# Substitutions in a minibinder against a Streptomyces phosphotransferase

The binder covers a mostly helical patch on a phosphotransferase from Streptomyces. Leucines, alanines and a valine make part of this surface nonpolar, while a short loop, a histidine, an arginine and aspartates offer polar partners. All structures and binding effects described here are computed, not measured.

Target sequence: MRAVADHVPAPALIGYGHVPGHEATALVTADLGPLTLGSVMRSGRISDERALKDLAGLLGRLHRAPVRSWVPRRPLHEQVTSLGRRCPASSLDRIAPALAAIADAVHTAPVWCHGDLHGDNVVLAGPRVIRHLVDFTDAAAGPRESDVAQTLVMTDALSTLRARTVTDAYPLALDHHLVGAWVVFHTLRSWAHSSPGDDRALWARRLDDLSRRTPHLFRTRRPERTR

Starting binder, 87 residues: SKELRKRLKELRKELKEKRKEYKEYKKRFAKLEKKLEKEVEKSGSKEAKEKLQKSREAYLSIAYDFIVAIAPLERQIEDVEDELEAQ

Modelled complex:
Amino acid sequence: MRAVADHVPAPALIGYGHVPGHEATALVTADLGPLTLGSVMRSGRISDERALKDLAGLLGRLHRAPVRSWVPRRPLHEQVTSLGRRCPASSLDRIAPALAAIADAVHTAPVWCHGDLHGDNVVLAGPRVIRHLVDFTDAAAGPRESDVAQTLVMTDALSTLRARTVTDAYPLALDHHLVGAWVVFHTLRSWAHSSPGDDRALWARRLDDLSRRTPHLFRTRRPERTR
Amino acid sequence: SKELRKRLKELRKELKEKRKEYKEYKKRFAKLEKKLEKEVEKSGSKEAKEKLQKSREAYLSIAYDFIVAIAPLERQIEDVEDELEAQ
Repeated sequence: MRAVADHVPAPALIGYGHVPGHEATALVTADLGPLTLGSVMRSGRISDERALKDLAGLLGRLHRAPVRSWVPRRPLHEQVTSLGRRCPASSLDRIAPALAAIADAVHTAPVWCHGDLHGDNVVLAGPRVIRHLVDFTDAAAGPRESDVAQTLVMTDALSTLRARTVTDAYPLALDHHLVGAWVVFHTLRSWAHSSPGDDRALWARRLDDLSRRTPHLFRTRRPERTR
Repeated sequence: SKELRKRLKELRKELKEKRKEYKEYKKRFAKLEKKLEKEVEKSGSKEAKEKLQKSREAYLSIAYDFIVAIAPLERQIEDVEDELEAQ
């Protein structure tokens, strides 16, 4: 607990200000809602670039914290298997090269992944405007590249410039190929969890865009017929 | 070298066998999945939906094992091919 508080006060926030089931969020959302990094970015109080650098720095602080034994593990096998509740089995064939890249990688030591970091999960509170990470529902011990990739996906920071803003500001070493593979996986996962209609269409479009920019991470339909 | 070519032949054989097994497994599950999807469409029952979901989860668990077995073989073949080309 105290070691995490020194780096990022995440467990203390979960224990004090963040209640599973979002009761505290319900109490503060009426007319004012919490002041978040996302809200100050949307209002223009800080630049997009500054917000992305802040997210990268917060990730670095979290990832430097000791991984305690009670932090759950969610290995790739289990994440892949759970998608069967959401989508047809053939959907994973499309990204098999990305899955293979993740599975074959030499991984650094696991870190404490937030699992859903974006600007609206950074609450700004108190007279010093302290940044508090919230909503650790998806937190797990895992590869740093997975958490960086999830942050890129959730902040729609996938353009070369925006992705580099995050990865350059992130303080630990990254395998960028592995980050790319996790971006593909997390985008598919978001598509699988999306609602029918505009949400599903958005994620399908994002997945298609990735297939054009990183074709080596996707299965081609037929070698002689791909056009 | 003769040793490298023998290793390459063995790796290619193993890869071919694994790809064949995975392809057959995919074909068998595609038939089952289509059948289960029709049952969900027909009845709409909770039991039919759960059976489809559990079958997909079981399939994906095994499909993952194929993916992680195949990827190292492909990389090893590429490495041996590079060594042979460098000679």

The binder's second helix supplies most of the interface. Its L60, Y64 and I67 lie against nonpolar target residues, flanked by salt bridges from E57 to target R85 and from R75 to target D104. The first helix reaches target A89 and D93. Throughout, positions up to 75 belong to the binder, and those from 76 onward belong to the target.

1. Does the E57P variant improve predicted binding? No, it is a large regression. In the second helix, E57 lies against target T81, G84 and R85 and forms a salt bridge with the arginine. Proline only grazes T81 and G84, and the first helix loses its contacts with target A89. Proline lacks both the charge and the backbone NH, so it probably costs helix stability as well as the salt bridge.

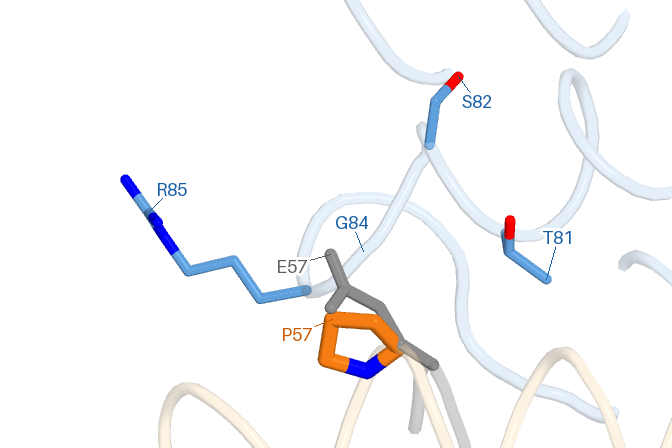
E57P near target T81, S82, G84 and R85, with the old side chain in gray, the new in orange and target residues in blue. Each close-up shows one of several predicted models, with close polar atoms joined by dashes; the text follows the consensus of the predictions, so the two can differ.

2. Is V68W expected to enhance or reduce affinity? To reduce it, sharply. V68, in the second helix, rests on target A103, and with tryptophan there the binder cannot be placed reliably. The indole may be too bulky for the space, though there are no dependable new contacts to confirm this.

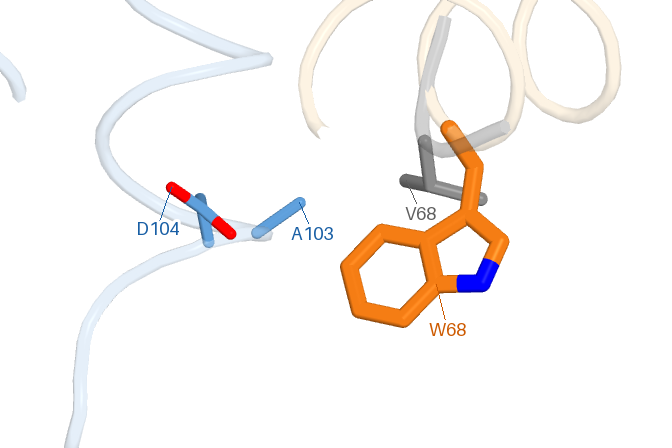
V68W beside target A103 and D104.

3. Would E33D count as an affinity-maturing change? No, it erodes predicted affinity severely. From the first helix, E33 hydrogen bonds to the backbone of target A89. Aspartate makes no lasting contact, and binder L60 also parts from A89. The charge is unchanged, so the likely trouble is a side chain one methylene too short.

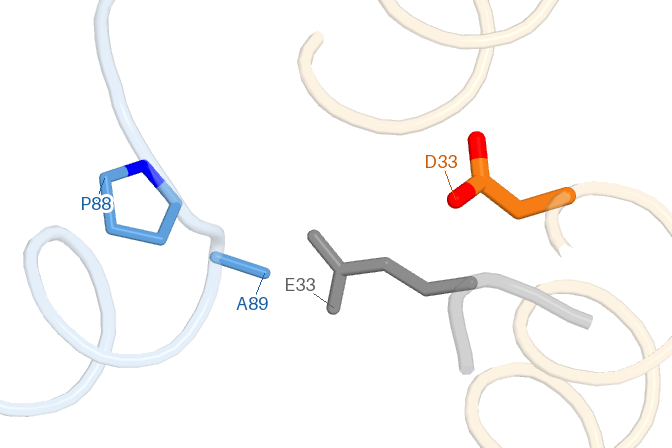
E33D with target P88 and A89.

4. Up, down, or flat: predicted binding after E33F? Far down. Phenylalanine cannot replace the glutamate's hydrogen bond to target A89 and finds no stable contact of its own, while binder F29 loses its hold on that alanine. Nonpolar bulk seems a poor exchange for this polar link.

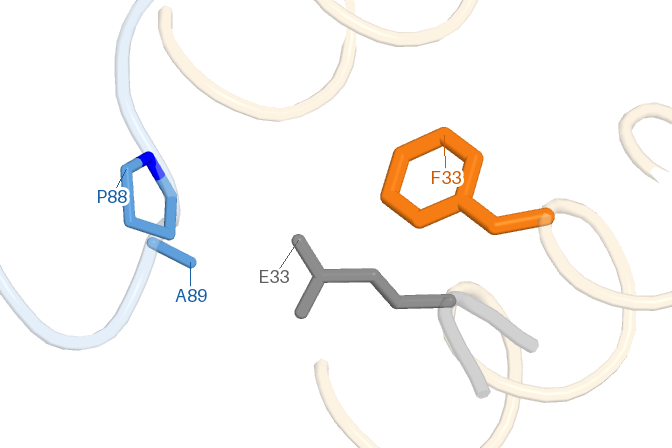
E33F next to target P88 and A89.

5. Does Y64V represent an improvement in modelled binding? No, a major regression. Y64 projects from the second helix onto target L76, H77 and V80, whereas the valine variant has no trustworthy bound arrangement. A short, branched side chain presumably cannot cover the surface that the ring spans.

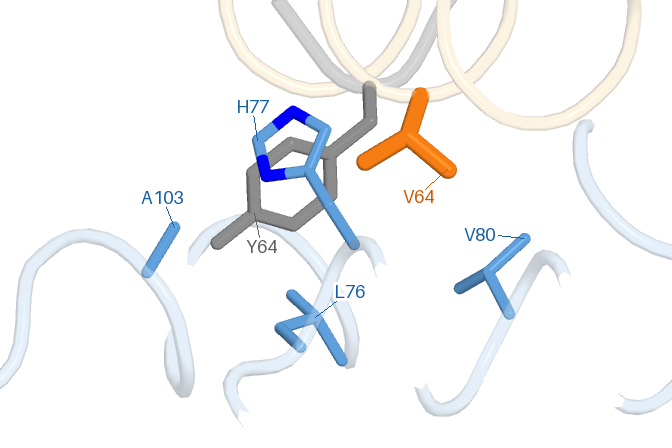
Y64V among target L76, H77, V80 and A103.

6. Should we expect L60H to enhance or reduce affinity? To enhance it. L60, in the second helix, touches target V80, A89 and L92. Histidine keeps L92, settles against target G84 and hydrogen bonds to its backbone. Binder R56 gains a hydrogen bond to the target C87 backbone and E50 a salt bridge with target R85, although R56 and E57 come off G84. Glycine leaves its backbone accessible, which may be why a polar ring suits this spot. L60H enters the working design.

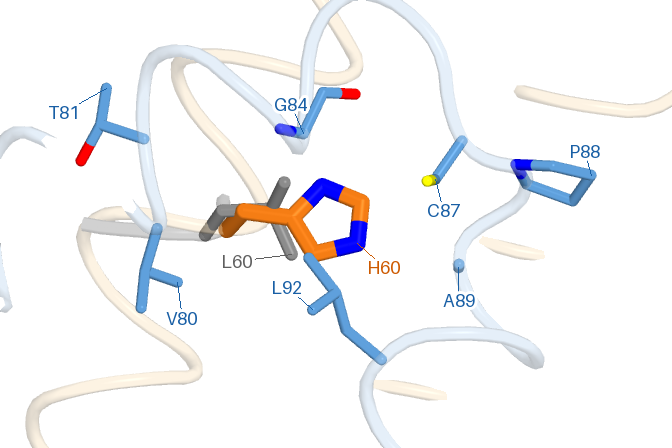
L60H with target V80, T81, G84, C87, P88, A89 and L92.

7. Would E50Q mature affinity? No, predicted affinity stays about flat. Removing this second-helix charge ends the salt bridge with target R85, and glutamine finds no regular partner. Binder H60 also loses its hydrogen bond to target G84, which suggests that neither interaction is decisive. The working design keeps E50.

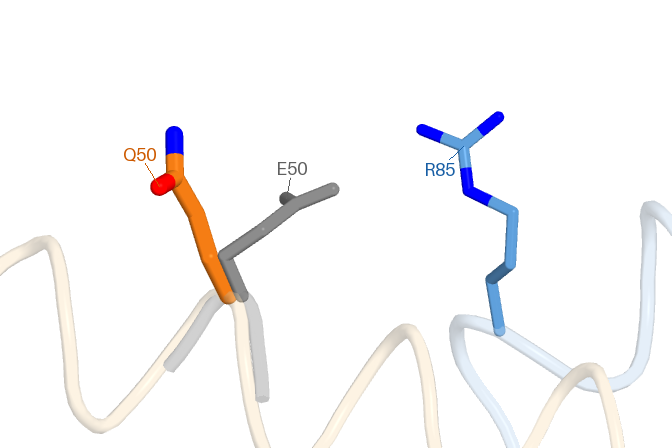
E50Q and target R85.

8. Is modelled binding up, down, or flat after R56E? Down. From the second helix, R56 lies along target loop residues C87 and P88 and bonds to the C87 backbone. Glutamate instead engages target G84 and R85, making a salt bridge and a backbone hydrogen bond with the latter. The binder shifts, however, and its F29 and E33 let go of target A89. The new charge pair apparently does not repay those losses.

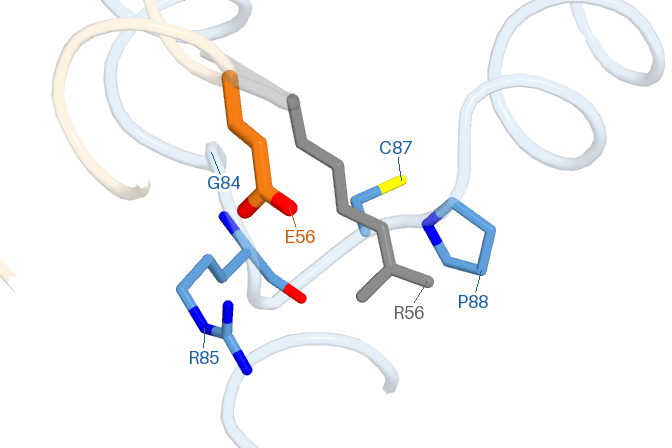
R56E near target G84, R85, C87 and P88.

9. Does the Y64G variant improve predicted binding? No, it falls far behind. Glycine removes the whole side chain that meets target L76, H77 and V80, and no reliable complex emerges. Lost packing is a plausible cause, perhaps compounded by glycine's tendency to loosen a helix.

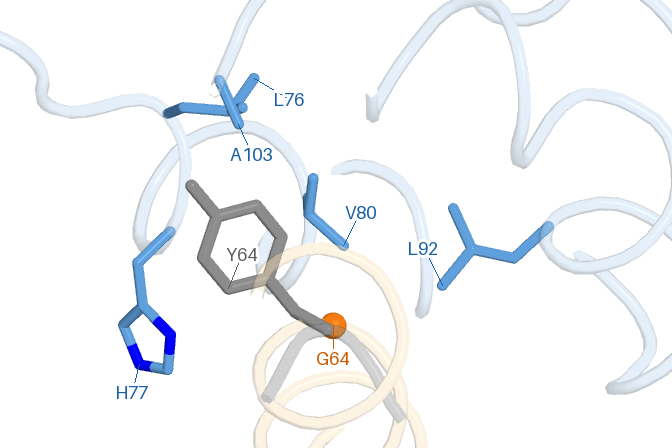
Y64G with target L76, H77, V80, L92 and A103.

10. Is Y64F expected to be affinity-enhancing or affinity-reducing? Enhancing. Phenylalanine retains the tyrosine's contacts with target L76, H77 and V80 and adds L99 and A103. Without the hydroxyl, the ring seems to sit more fully in this largely nonpolar patch. Binder Y59 gains contact with target L92 and a hydrogen bond to D93, while some polar links lapse, including that from binder R56 to target C87. Y64F joins L60H in the working design.

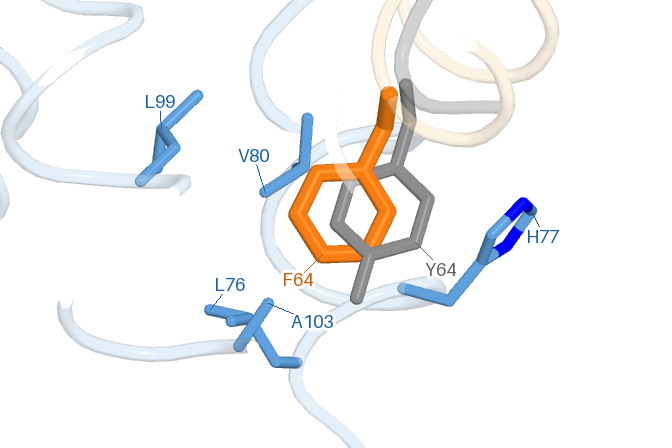
Y64F among target L76, H77, V80, L99 and A103.

11. Would E33L be considered affinity-maturing? No, computed affinity erodes badly. E33 now touches target P88 as well as bonding to the A89 backbone, and leucine sustains neither contact. Binder Y22 and K26 pick up target D93, but Y59 loses its hydrogen bond there. As with phenylalanine, the missing carboxylate is the likely cause.

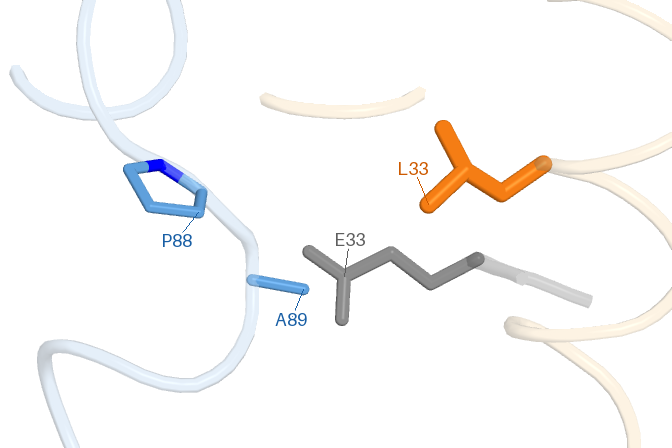
E33L beside target P88 and A89.

12. Up, down, or flat: expected binding after F64L? Steeply down. Leucine still reaches target L76, H77, V80 and L99, but misses A103, and binder Y59 stops resting on target L92 and D93. The local change looks modest for so large a drop, suggesting that a broad aromatic ring provides a fit that hydrophobicity alone does not.

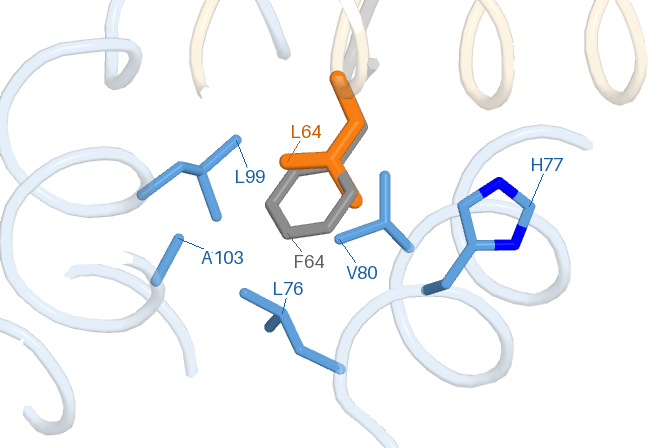
F64L with target L76, H77, V80, L99 and A103.

13. Does V68A represent an improvement in predicted binding? Yes, it does. Valine by now only brushes target A103, as does alanine, so the local contacts do not explain the gain. A turn further along, binder P72 comes to rest on target D104. The smaller residue may allow a closer approach, or alanine may simply favor the helix. V68A is carried into the working design.

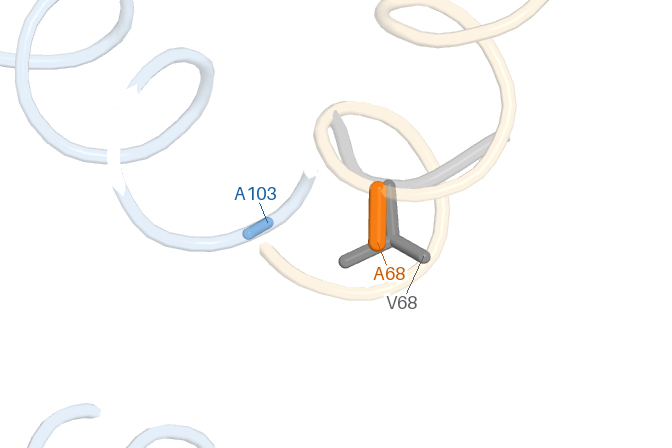
V68A opposite target A103.

14. Is E57L expected to enhance or reduce affinity? Neither. Leucine gives up the salt bridge but preserves the packing against target T81, G84 and R85, and binder Q53 gains a hydrogen bond to the R85 backbone. The charge thus looks dispensable, and the earlier proline result more likely reflects lost packing or a disturbed helix. E57 stays.

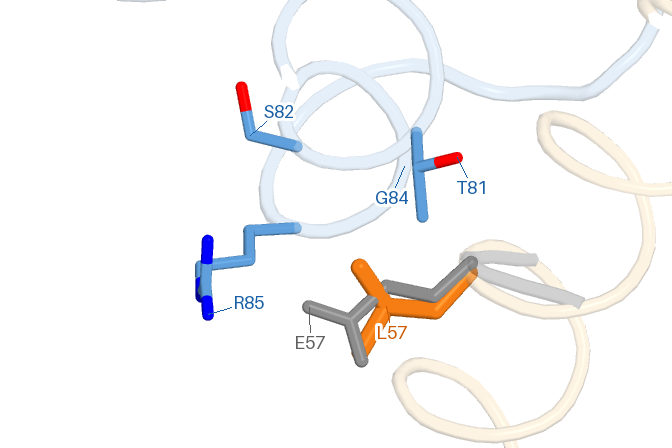
E57L near target T81, S82, G84 and R85.

15. Would K26A count as affinity-maturing? No, it erodes modelled affinity. K26, in the first helix, sits near the like charge of target R219, while alanine only skims target D93. Any relief from repulsion comes with lost packing: binder Y59 leaves target L92, H60 leaves L83, and P72 leaves D104. Lysine may help seat the binder, though its own contacts do not account for the result.

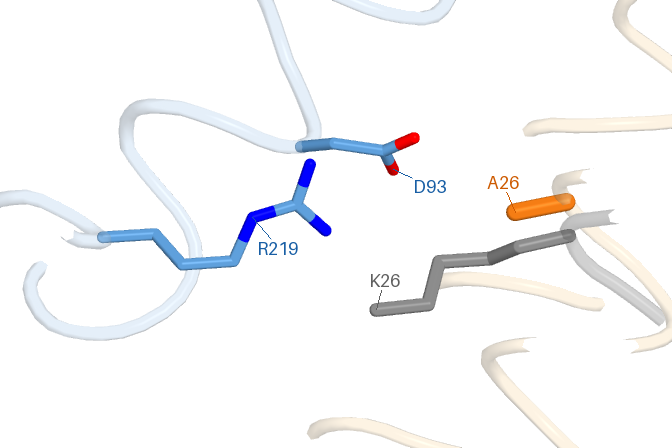
K26A with target D93 and R219.

16. Is predicted binding up, down, or flat after Q53I? Essentially flat. Glutamine and isoleucine both lean on target R85 from the second helix, although binder E57 slips off target G84. Either side chain appears adequate for this contact, and the working design retains Q53.

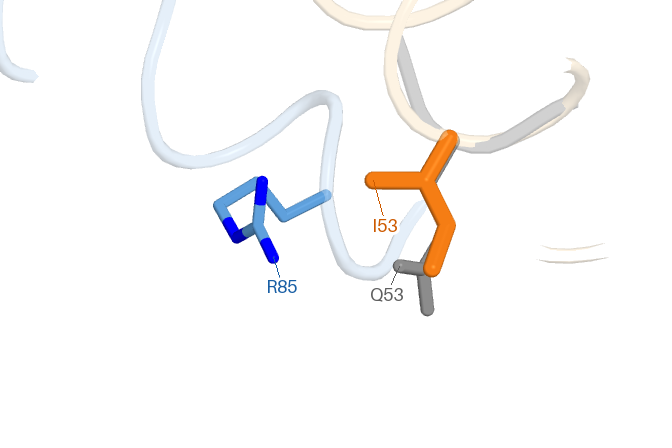
Q53I beside target R85.

17. Does E33D improve computed binding in the present working design? No, it is again a large regression. Aspartate holds neither the contact with target P88 nor the hydrogen bond to the A89 backbone, and binder Y59 loses its packing against target D93. The gains in the second helix apparently do not remove the need for glutamate's reach.

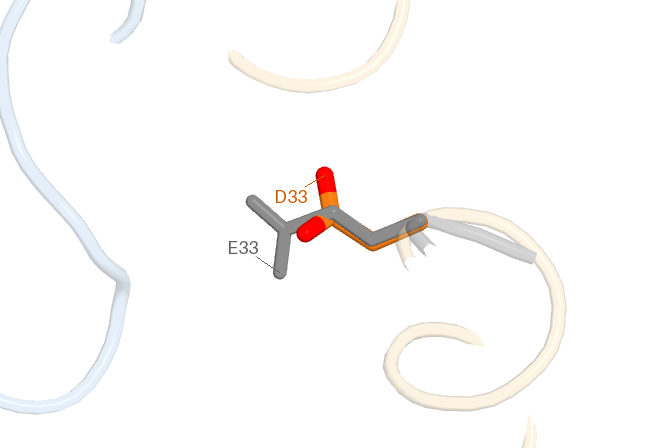
E33D, with the previous binder overlaid on the new pose and no target residue near enough to draw.

The best design overall is L60H+Y64F+V68A. It is predicted to bind far better than the starting design, and its interface is modelled with confidence.

Final sequence: SKELRKRLKELRKELKEKRKEYKEYKKRFAKLEKKLEKEVEKSGSKEAKEKLQKSREAYHSIAFDFIAAIAPLERQIEDVEDELEAQ

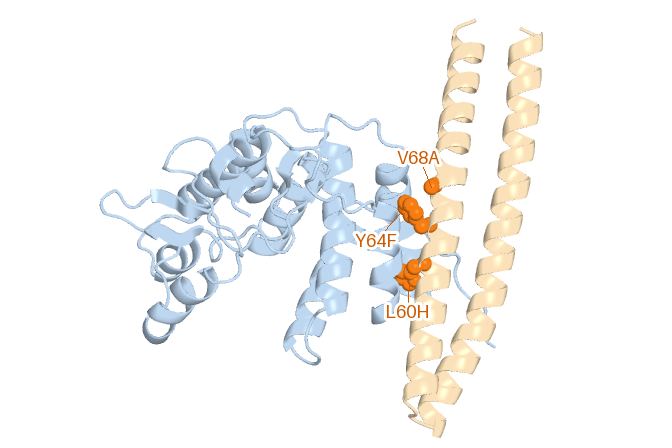
The final complex, with the target in pale blue, the binder in pale orange and the side chains of L60H+Y64F+V68A as orange spheres.

What, then, does this target want from a binder? At the center, the predictions favor phenylalanine at 64, against target L76, H77, V80, L99 and A103. They favor histidine at 60, beside target G84 and L92, and a small alanine at 68. On the first helix they prefer glutamate at 33, long and polar enough to bond to the target A89 backbone. Binder Y59, I67 and R75 extend the interface across target L92 to D104, though no variant tests them.

The predictions also favor arginine over glutamate at 56 and lysine over alanine at 26, while tolerating glutamine at 50, isoleucine at 53 and leucine at 57. They argue against proline at 57, tryptophan at 68, a shorter or nonpolar side chain at 33, and giving up the aromatic ring at 64.